# Mutating a nanobody against Holliday junction resolvase

The starting design was a 117-residue nanobody aimed at Holliday junction resolvase, an enzyme that cuts four-way DNA junctions.

Target: MTNFTEITLAMDLSLSSPGFAVLAVCIDNGERKPIILEKSHVKTNPKHSHGARIADIADEIARLMTIYLPQHLVREKGFSRFPAVTQTLFKIVGISDYMAYIHADATVAEISPTSVKKTVAGSGKASKQDVQDAVIRILQIEQADYFANDDESDAAACGIAYLLGKGLIAS

Starting nanobody: QVQLVESGGGLVQSGDSLRLSCTASGRIFNFVRNGWYRQAPGKRRELVADIFRTGSISYADSVKGRFTISRDNTKDTVYLQMNSLKPEDTAVYYCNAILVRERVIYWGKGTQVTVSS

Predicted starting complex, target first:
């Protein structure tokens, strides 16, 4: 029997296709190792209002928070050169802050995409595939297609970067 | 507390099939992930297949198309159907269950699978 702690909800937020990963830390032979408890994503319907799409995303955040009672919440910092895209993203960022508050009286940490790449894959210029390969290697998974899509793997990478940056797992 | 017991291992020939069972004694409500792992002599324990509470299933590349994980909640049992067995599948097979409320991973004691050529 192995105990785990540091349950972390990691989020790759967007209006269309947010991804989620729930990670934890176990101690195996004196080493702090990450494990994955869940991977999920939401596809919202573009024909629905932003409010309806946000509600679908909020429902998934609530589900994950209720099941896992995470000790840490983290999202990848988003940006766009197009102001309308950024305004839309901030609606989802805002709902994630709200859900963290009402469910756990908590704040959501942010990590930039460049910091995720540097921390997880060793270079801020790492490709998306380099990051995915590093995530699978860090989780000790021999399954190249483990994640359903990039949104799930990007969320997992964000969570691993958080755990590494906090010194909760070994680099 | 939960105890996991594997069964169904044995000595078989290349090309044969085996079905492993992993039965939990006690309630395993609120599990989030079951896994089958294997460890050959001198090697690290490796994930073979997992099944999440969400119904998501994954397989190691080395067993895809040959192995099938499944779960029967009425019997608190997780299965690993192993078809077209190869000598390189020889290992001790372990099951686990991750229970989030207890923040614990339960492990079985393992069952030996030996595949002769």
């Amino acid at each position: 029997m192995t105990n785990f702690t540091e349950i972390t909800l990691a989020m790759d937020l967007s209006l269309s296709s947010p991804g989620f990963a729930v990670l934890a830390v176990c101690i195996d032979n004196g080493e702090r190792k990450p494990i994955i408890l869940e991977k999920s994503h939401v596809k919202t319907n573009p024909k629905h209002s932003h409010g309806a799409r946000i509600a679908d995303i909020a429902d998934e955040i609530a589900r994950l928070m209720t099941i896992y009672l995470p000790q840490h919440l983290v999202r990848e910092k988003g940006f766009s050169r197009f102001p309308a895209v950024t305004q839309t993203l901030f609606k989802i960022v805002g709902i994630s802050d709200y859900m963290a508050y009402i469910h756990a009286d908590a704040t959501v940490a942010e990590i930039s995409p460049t910091s995720v790449k540097k921390t997880v894959a060793g270079s801020g210029k790492a490709s998306k595939q380099d990051v995915q390969d590093a995530v699978i290697r860090i989780l000790q998974i021999e399954q190249a297609d483990y994640f359903a899509n990039d949104d799930e793997s990007d969320a997992a990478a964000c969570g691993i970067a958080y755990l590494l940056g906090k010194g909760l797992i070994a680099s | 507390q939960v105890q996991l017991v594997e069964s169904g291992g044995g000595l078989v020939q290349s090309g044969d099939s085996l079905r492993l069972s992993c039965t939990a004694s006690g309630r395993i409500f609120n599990f989030v992930r079951n896994g089958w792992y294997r460890q050959a002599p001198g090697k690290r324990r490796e994930l073979v297949a997992d099944i999440f509470r969400t119904g998501s299933i994954s397989y190691a590349d080395s067993v895809k198309g040959r192995f099938t994980i499944s779960r029967d909640n009425t019997k608190d049992t997780v299965y690993l159907q192993m078809n077209s067995l190869k000598p390189e599948d020889t290992a001790v097979y372990y099951c686990n269950a991750i229970l989030v409320r207890e923040r614990v991973i339960y492990w079985g004691k393992g069952t030996q699978v030996t595949v002769s050529s």

All structures and binding outcomes here were predicted by computer, with nothing measured at the bench. Numbering is sequential along each chain, rather than an antibody scheme.

The nanobody's CDR3 ran alongside the target's N-terminal loop, pairing backbones with T2 and F4. CDR1 and CDR2 covered the target strand around I36–K39, while CDR2 and the adjoining framework reached the loop carrying D145 and Y146. Each mutant was made from the current lead, initially this design. Mutated positions are always the nanobody's.

## V32→E

V32→E presumably made the binder inferior to the current lead, going by the prediction. In CDR1, both valine and glutamate packed against target Y68, but nanobody F52 lost contact with target Y146. A carboxylate may suit that aromatic surface less well than valine did.

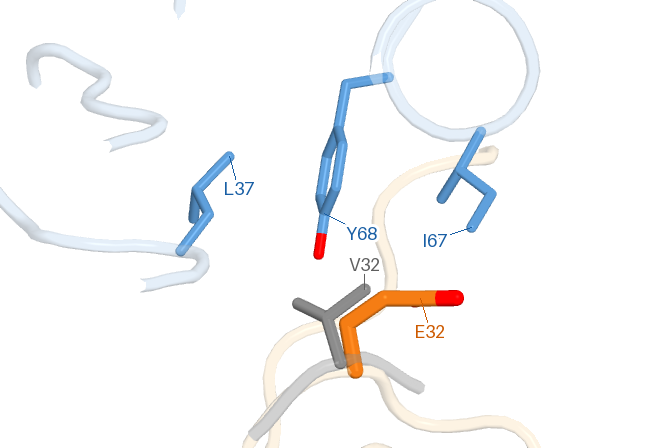
V32→E beside target L37, I67 and Y68, with the old side chain gray, the new one orange and target residues blue. Throughout, dashed lines are the polar contacts of just the one model drawn; the text goes by what most predictions agree on, which may be fewer bonds.

## S56→D

S56→D yielded a tighter predicted binder and became the current lead. This CDR2 position only grazed target K39, before and after. Attraction between aspartate and lysine could have helped, although no salt bridge appeared.

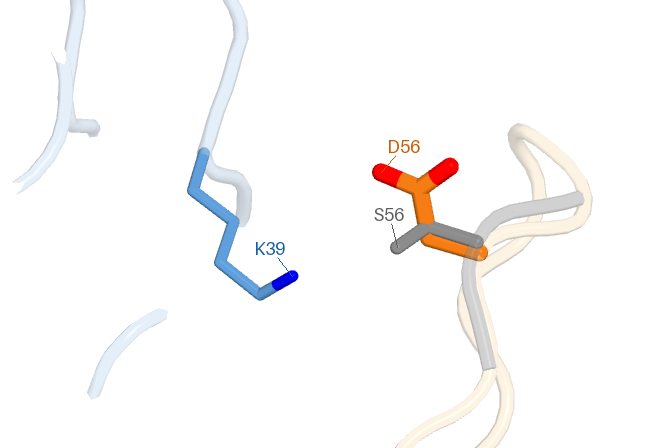
S56→D near target K39.

## T54→Y

Predicted binding strength for T54→Y was far lower than for the current lead. The CDR2 threonine had rested against target E38, and the mutant could not be docked reliably. There may have been too little room for an aromatic ring.

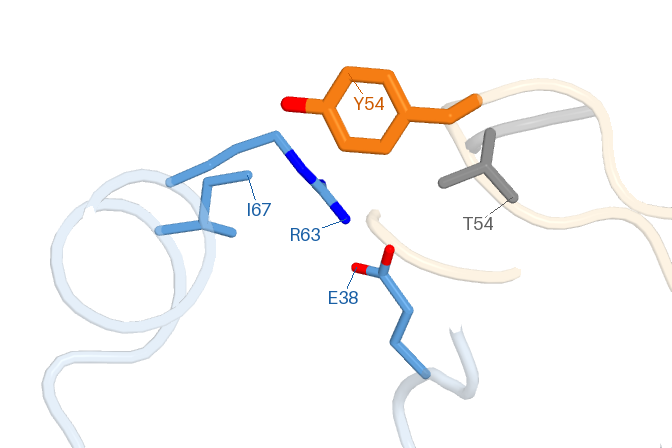
T54→Y with target E38, R63 and I67.

## I105→T

Applied to the current lead, I105→T strongly disfavored binding in the model. This CDR3 isoleucine had paired its backbone with target T2 and packed against F4 and I35. The mutant's placement was uncertain. Threonine can make the same backbone bond, so the loss probably came from putting a smaller, polar group on a hydrophobic patch.

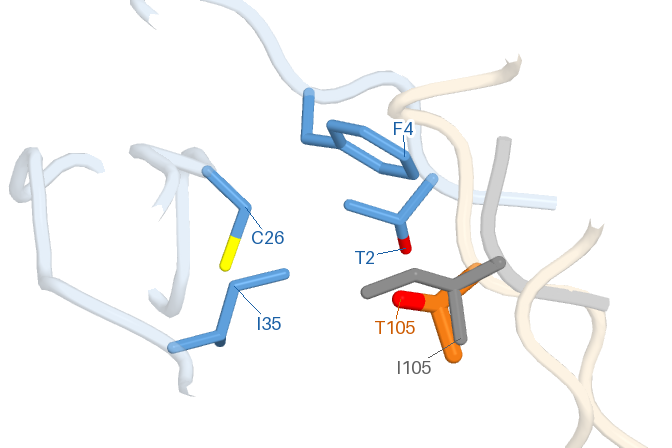
I105→T overlaid on the earlier pose, with target T2, F4 and I35.

## I98→E

Following I98→E, the nanobody was expected to bind much less tightly. The CDR3 isoleucine had sat against target F4 and L37, and no dependable complex emerged without it. Burying a charge between those nonpolar side chains would likely be costly.

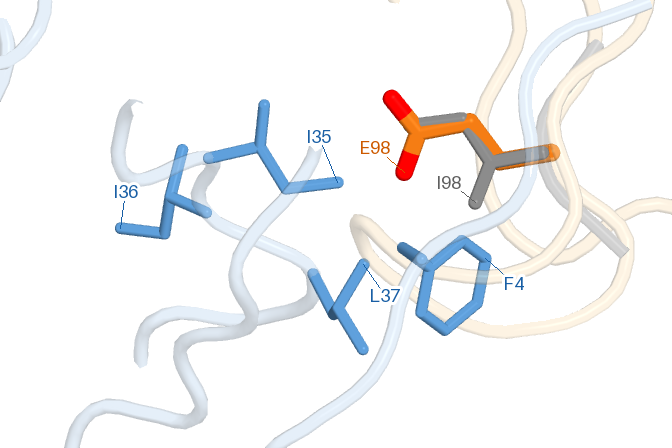
I98→E overlaid on the earlier pose, with target F4 and L37.

## R33→V

For predicted binding, R33→V left the design far behind the current lead. The CDR1 arginine had hydrogen-bonded to the backbone of target I36. Valine packed against L37 instead, and nanobody D50 lost its hydrogen bond to target Y146. A nonpolar contact apparently could not replace those polar links.

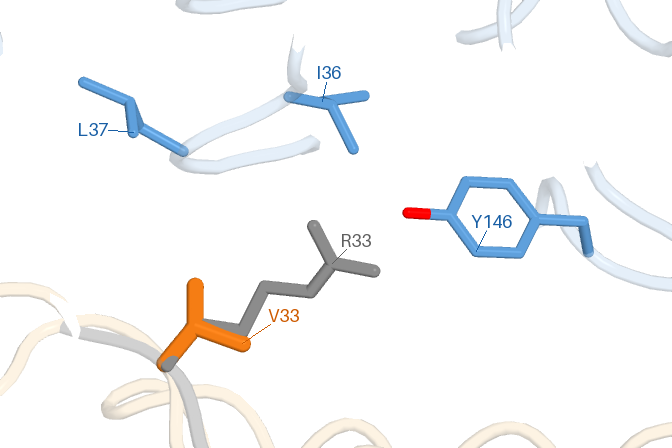
R33→V with target I36, L37 and Y146.

## Y106→F

Y106→F gave a much looser binder in the model. Both rings packed against target M1 from the end of CDR3, so the contacts did not explain the cost of removing the hydroxyl.

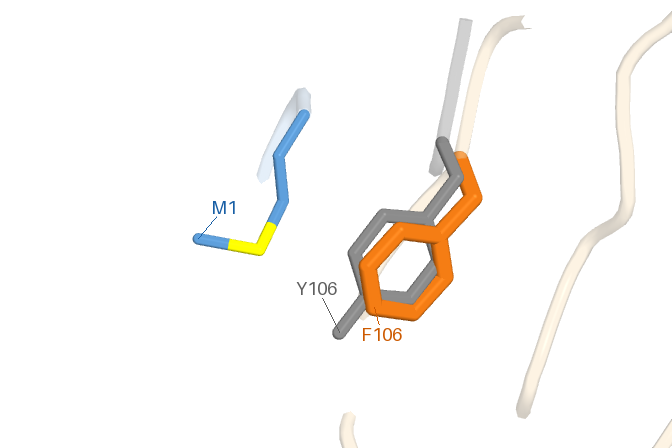
Y106→F beside target M1.

## S58→W

Computed binding strength for S58→W was higher than for the current lead, which it replaced. In CDR2, serine had touched only target Y146. Tryptophan packed against I141, Q143, D145 and Y146 and hydrogen-bonded to D145, suggesting that this loop suited a broad ring with a hydrogen-bond donor.

Other contacts shifted too. Nanobody D61 traded its hydrogen bonds with target E142 and A144 for bonds with Q143, and nanobody R103 lost one to target Q71.

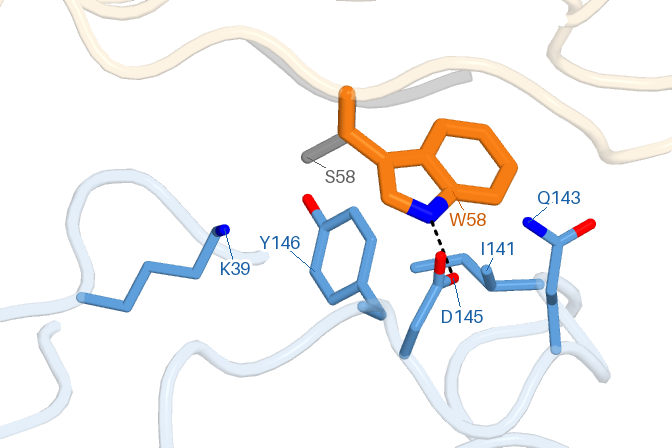
S58→W with target I141, Q143, D145 and Y146.

## V104→T

Applied to the current lead, V104→T was predicted to be roughly binding-neutral and was not kept. Threonine preserved this CDR3 position's packing on target M1 and added a hydrogen bond to N3, while nanobody Q1 also reached M1. The new bond may merely have replaced one with water.

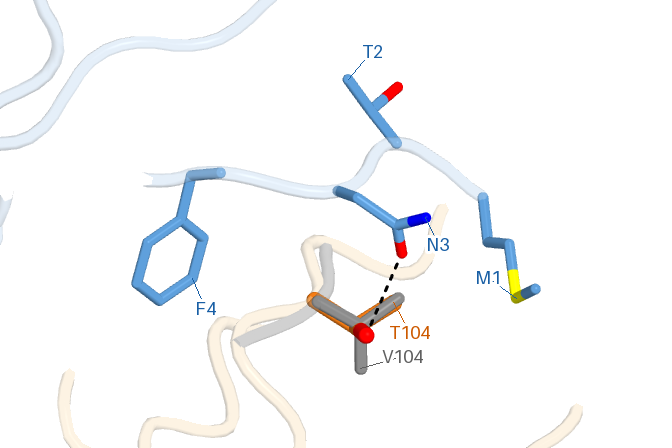
V104→T with target M1, T2, N3 and F4.

## L99→S

After L99→S, the nanobody was expected to bind more tightly, making this the current lead. Neither side chain had much contact with target F4, but nanobody F52 gained packing on target I36. The benefit was probably indirect, perhaps through how CDR3 settled.

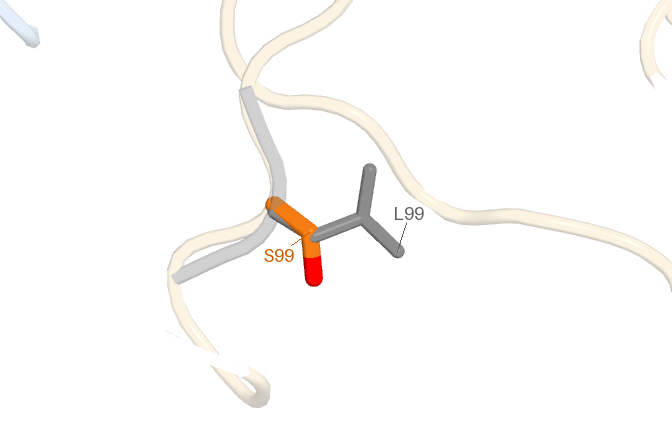
L99→S, with no target residue close enough to be drawn.

## D50→G

In predicted binding, D50→G was far inferior to the current lead. The CDR2 aspartate had hydrogen-bonded to target Y146, and the mutant had no convincing binding position. Glycine removed that acceptor and may also have loosened the backbone.

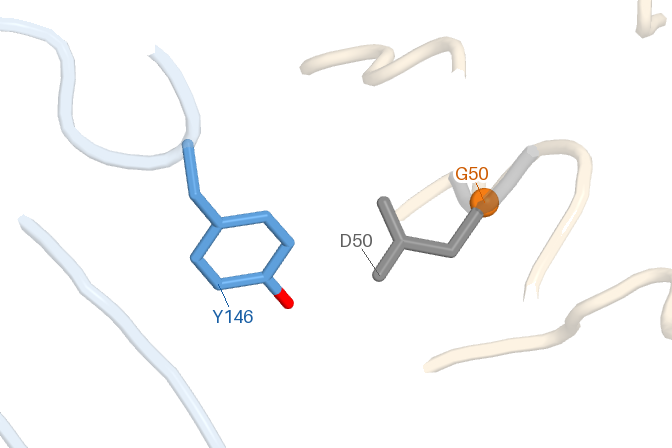
D50→G overlaid on the earlier pose, with target Y146.

## I98→E on the updated lead

I98→E, applied to this binder, again yielded much weaker predicted binding. Isoleucine had still been packing on target F4 and L37, and the glutamate mutant again could not be placed reliably. The intervening mutations apparently had not made this patch more welcoming to charge.

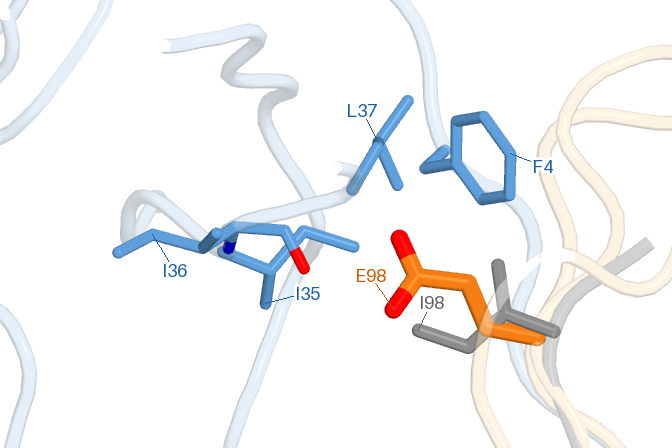
I98→E overlaid on the preceding lead's pose, with target F4 and L37.

## R103→L

Modelled binding strength for R103→L was about level with the current lead, so arginine stayed. Leucine kept this CDR3 position's backbone bond and packing with target F4. It gave up packing on I7 and a hydrogen bond to Q71, which had reappeared in the lead, and nanobody F52 lost target I36. The F4 contacts seemed to matter more than the charged tip.

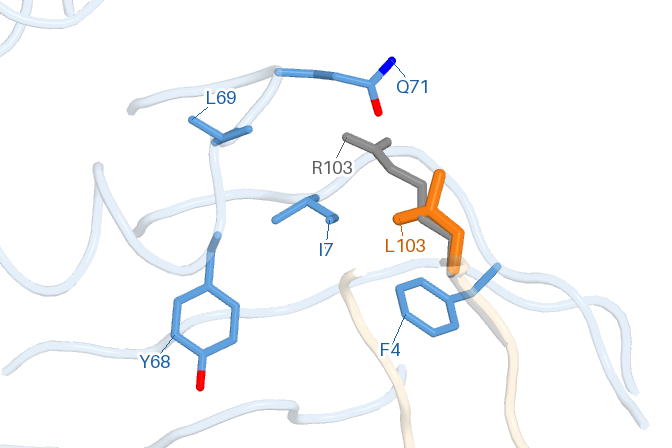
R103→L with target F4, I7 and Q71.

## S99→T

Applied to the current lead, S99→T heavily disfavored predicted binding. Threonine, like serine, scarcely reached target F4. Elsewhere, nanobody F52 lost packing on target I36, W58 lost packing on D145, and Y59 lost its backbone hydrogen bond to Q143. Since serine outperformed both leucine and threonine, a small, unbranched residue may best suit the shape of CDR3.

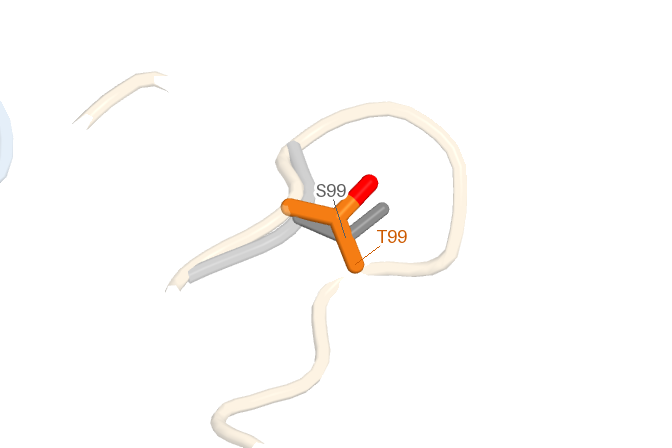
S99→T, with no target residue near enough to show.

## V100→K

Following V100→K, the nanobody was expected to bind far less tightly. The CDR3 valine had packed against target Y68, and the model found no trustworthy arrangement with lysine. A long, charged side chain probably fitted poorly in this largely nonpolar neighborhood.

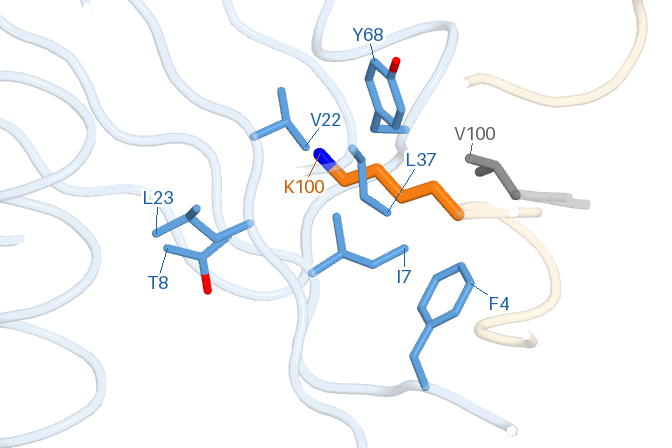
V100→K overlaid on the earlier pose, with target F4, I7, L37 and Y68.

## W58→S

The reversion W58→S made the binder inferior to the current lead in predicted binding. Serine retained only the contact with target Y146, giving up I141, Q143 and D145. Nanobody D61 shifted a backbone bond from target Q143 back to E142, R33 lost a hydrogen bond to Y146, and F52 lost I36. This supported the value of tryptophan's wider coverage.

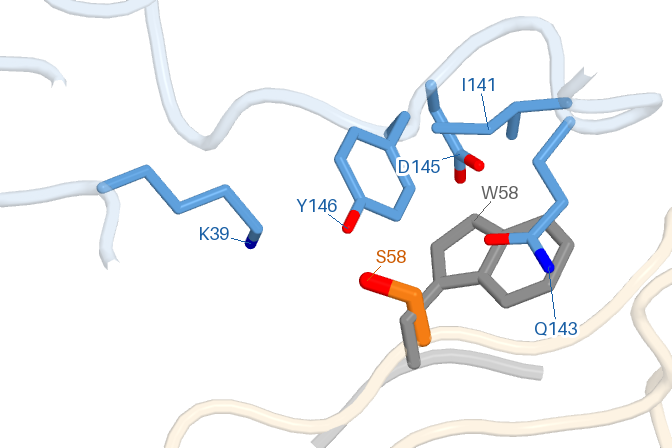
W58→S with target I141, Q143, D145 and Y146.

## The final design

The best design carried S56→D/S58→W/L99→S. It was predicted to bind far better than the start, with a confidently modelled interface.

Final nanobody: QVQLVESGGGLVQSGDSLRLSCTASGRIFNFVRNGWYRQAPGKRRELVADIFRTGDIWYADSVKGRFTISRDNTKDTVYLQMNSLKPEDTAVYYCNAISVRERVIYWGKGTQVTVSS

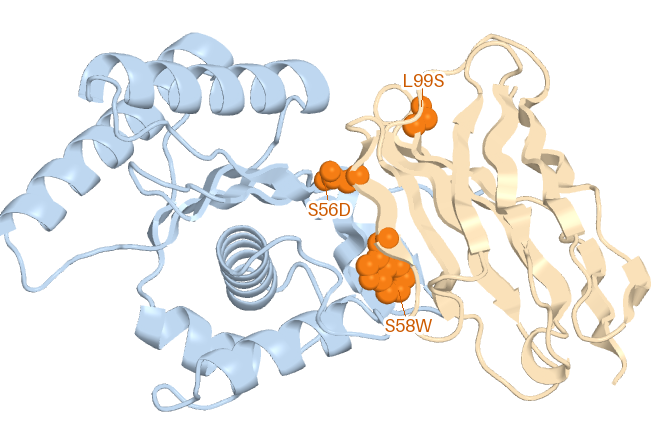
The final complex, with the target pale blue, the nanobody pale orange and the changed side chains as orange spheres.

## What this target wants from a binder

The predictions favored hydrophobic side chains at nanobody I98 and I105, covering target F4, L37 and I35, and valines at 32 and 100 against target Y68. CDR3 consistently paired its backbone with target T2 and F4 in the leading designs. Around target Y146, the preferred combination was R33 and D50 for hydrogen bonding, with W58 spanning the loop.

The model also preferred compact T54, small S99, tyrosine at 106 and aspartate at 56, although D56 ended up near the like-charged target E152. Positions 103 and 104 each tolerated the one substitution tried. The changes to avoid, on these predictions, were charged or polar groups on the hydrophobic patches, extra bulk at 54 or 99, and removal of the hydrogen-bonding side chains at 33 and 50.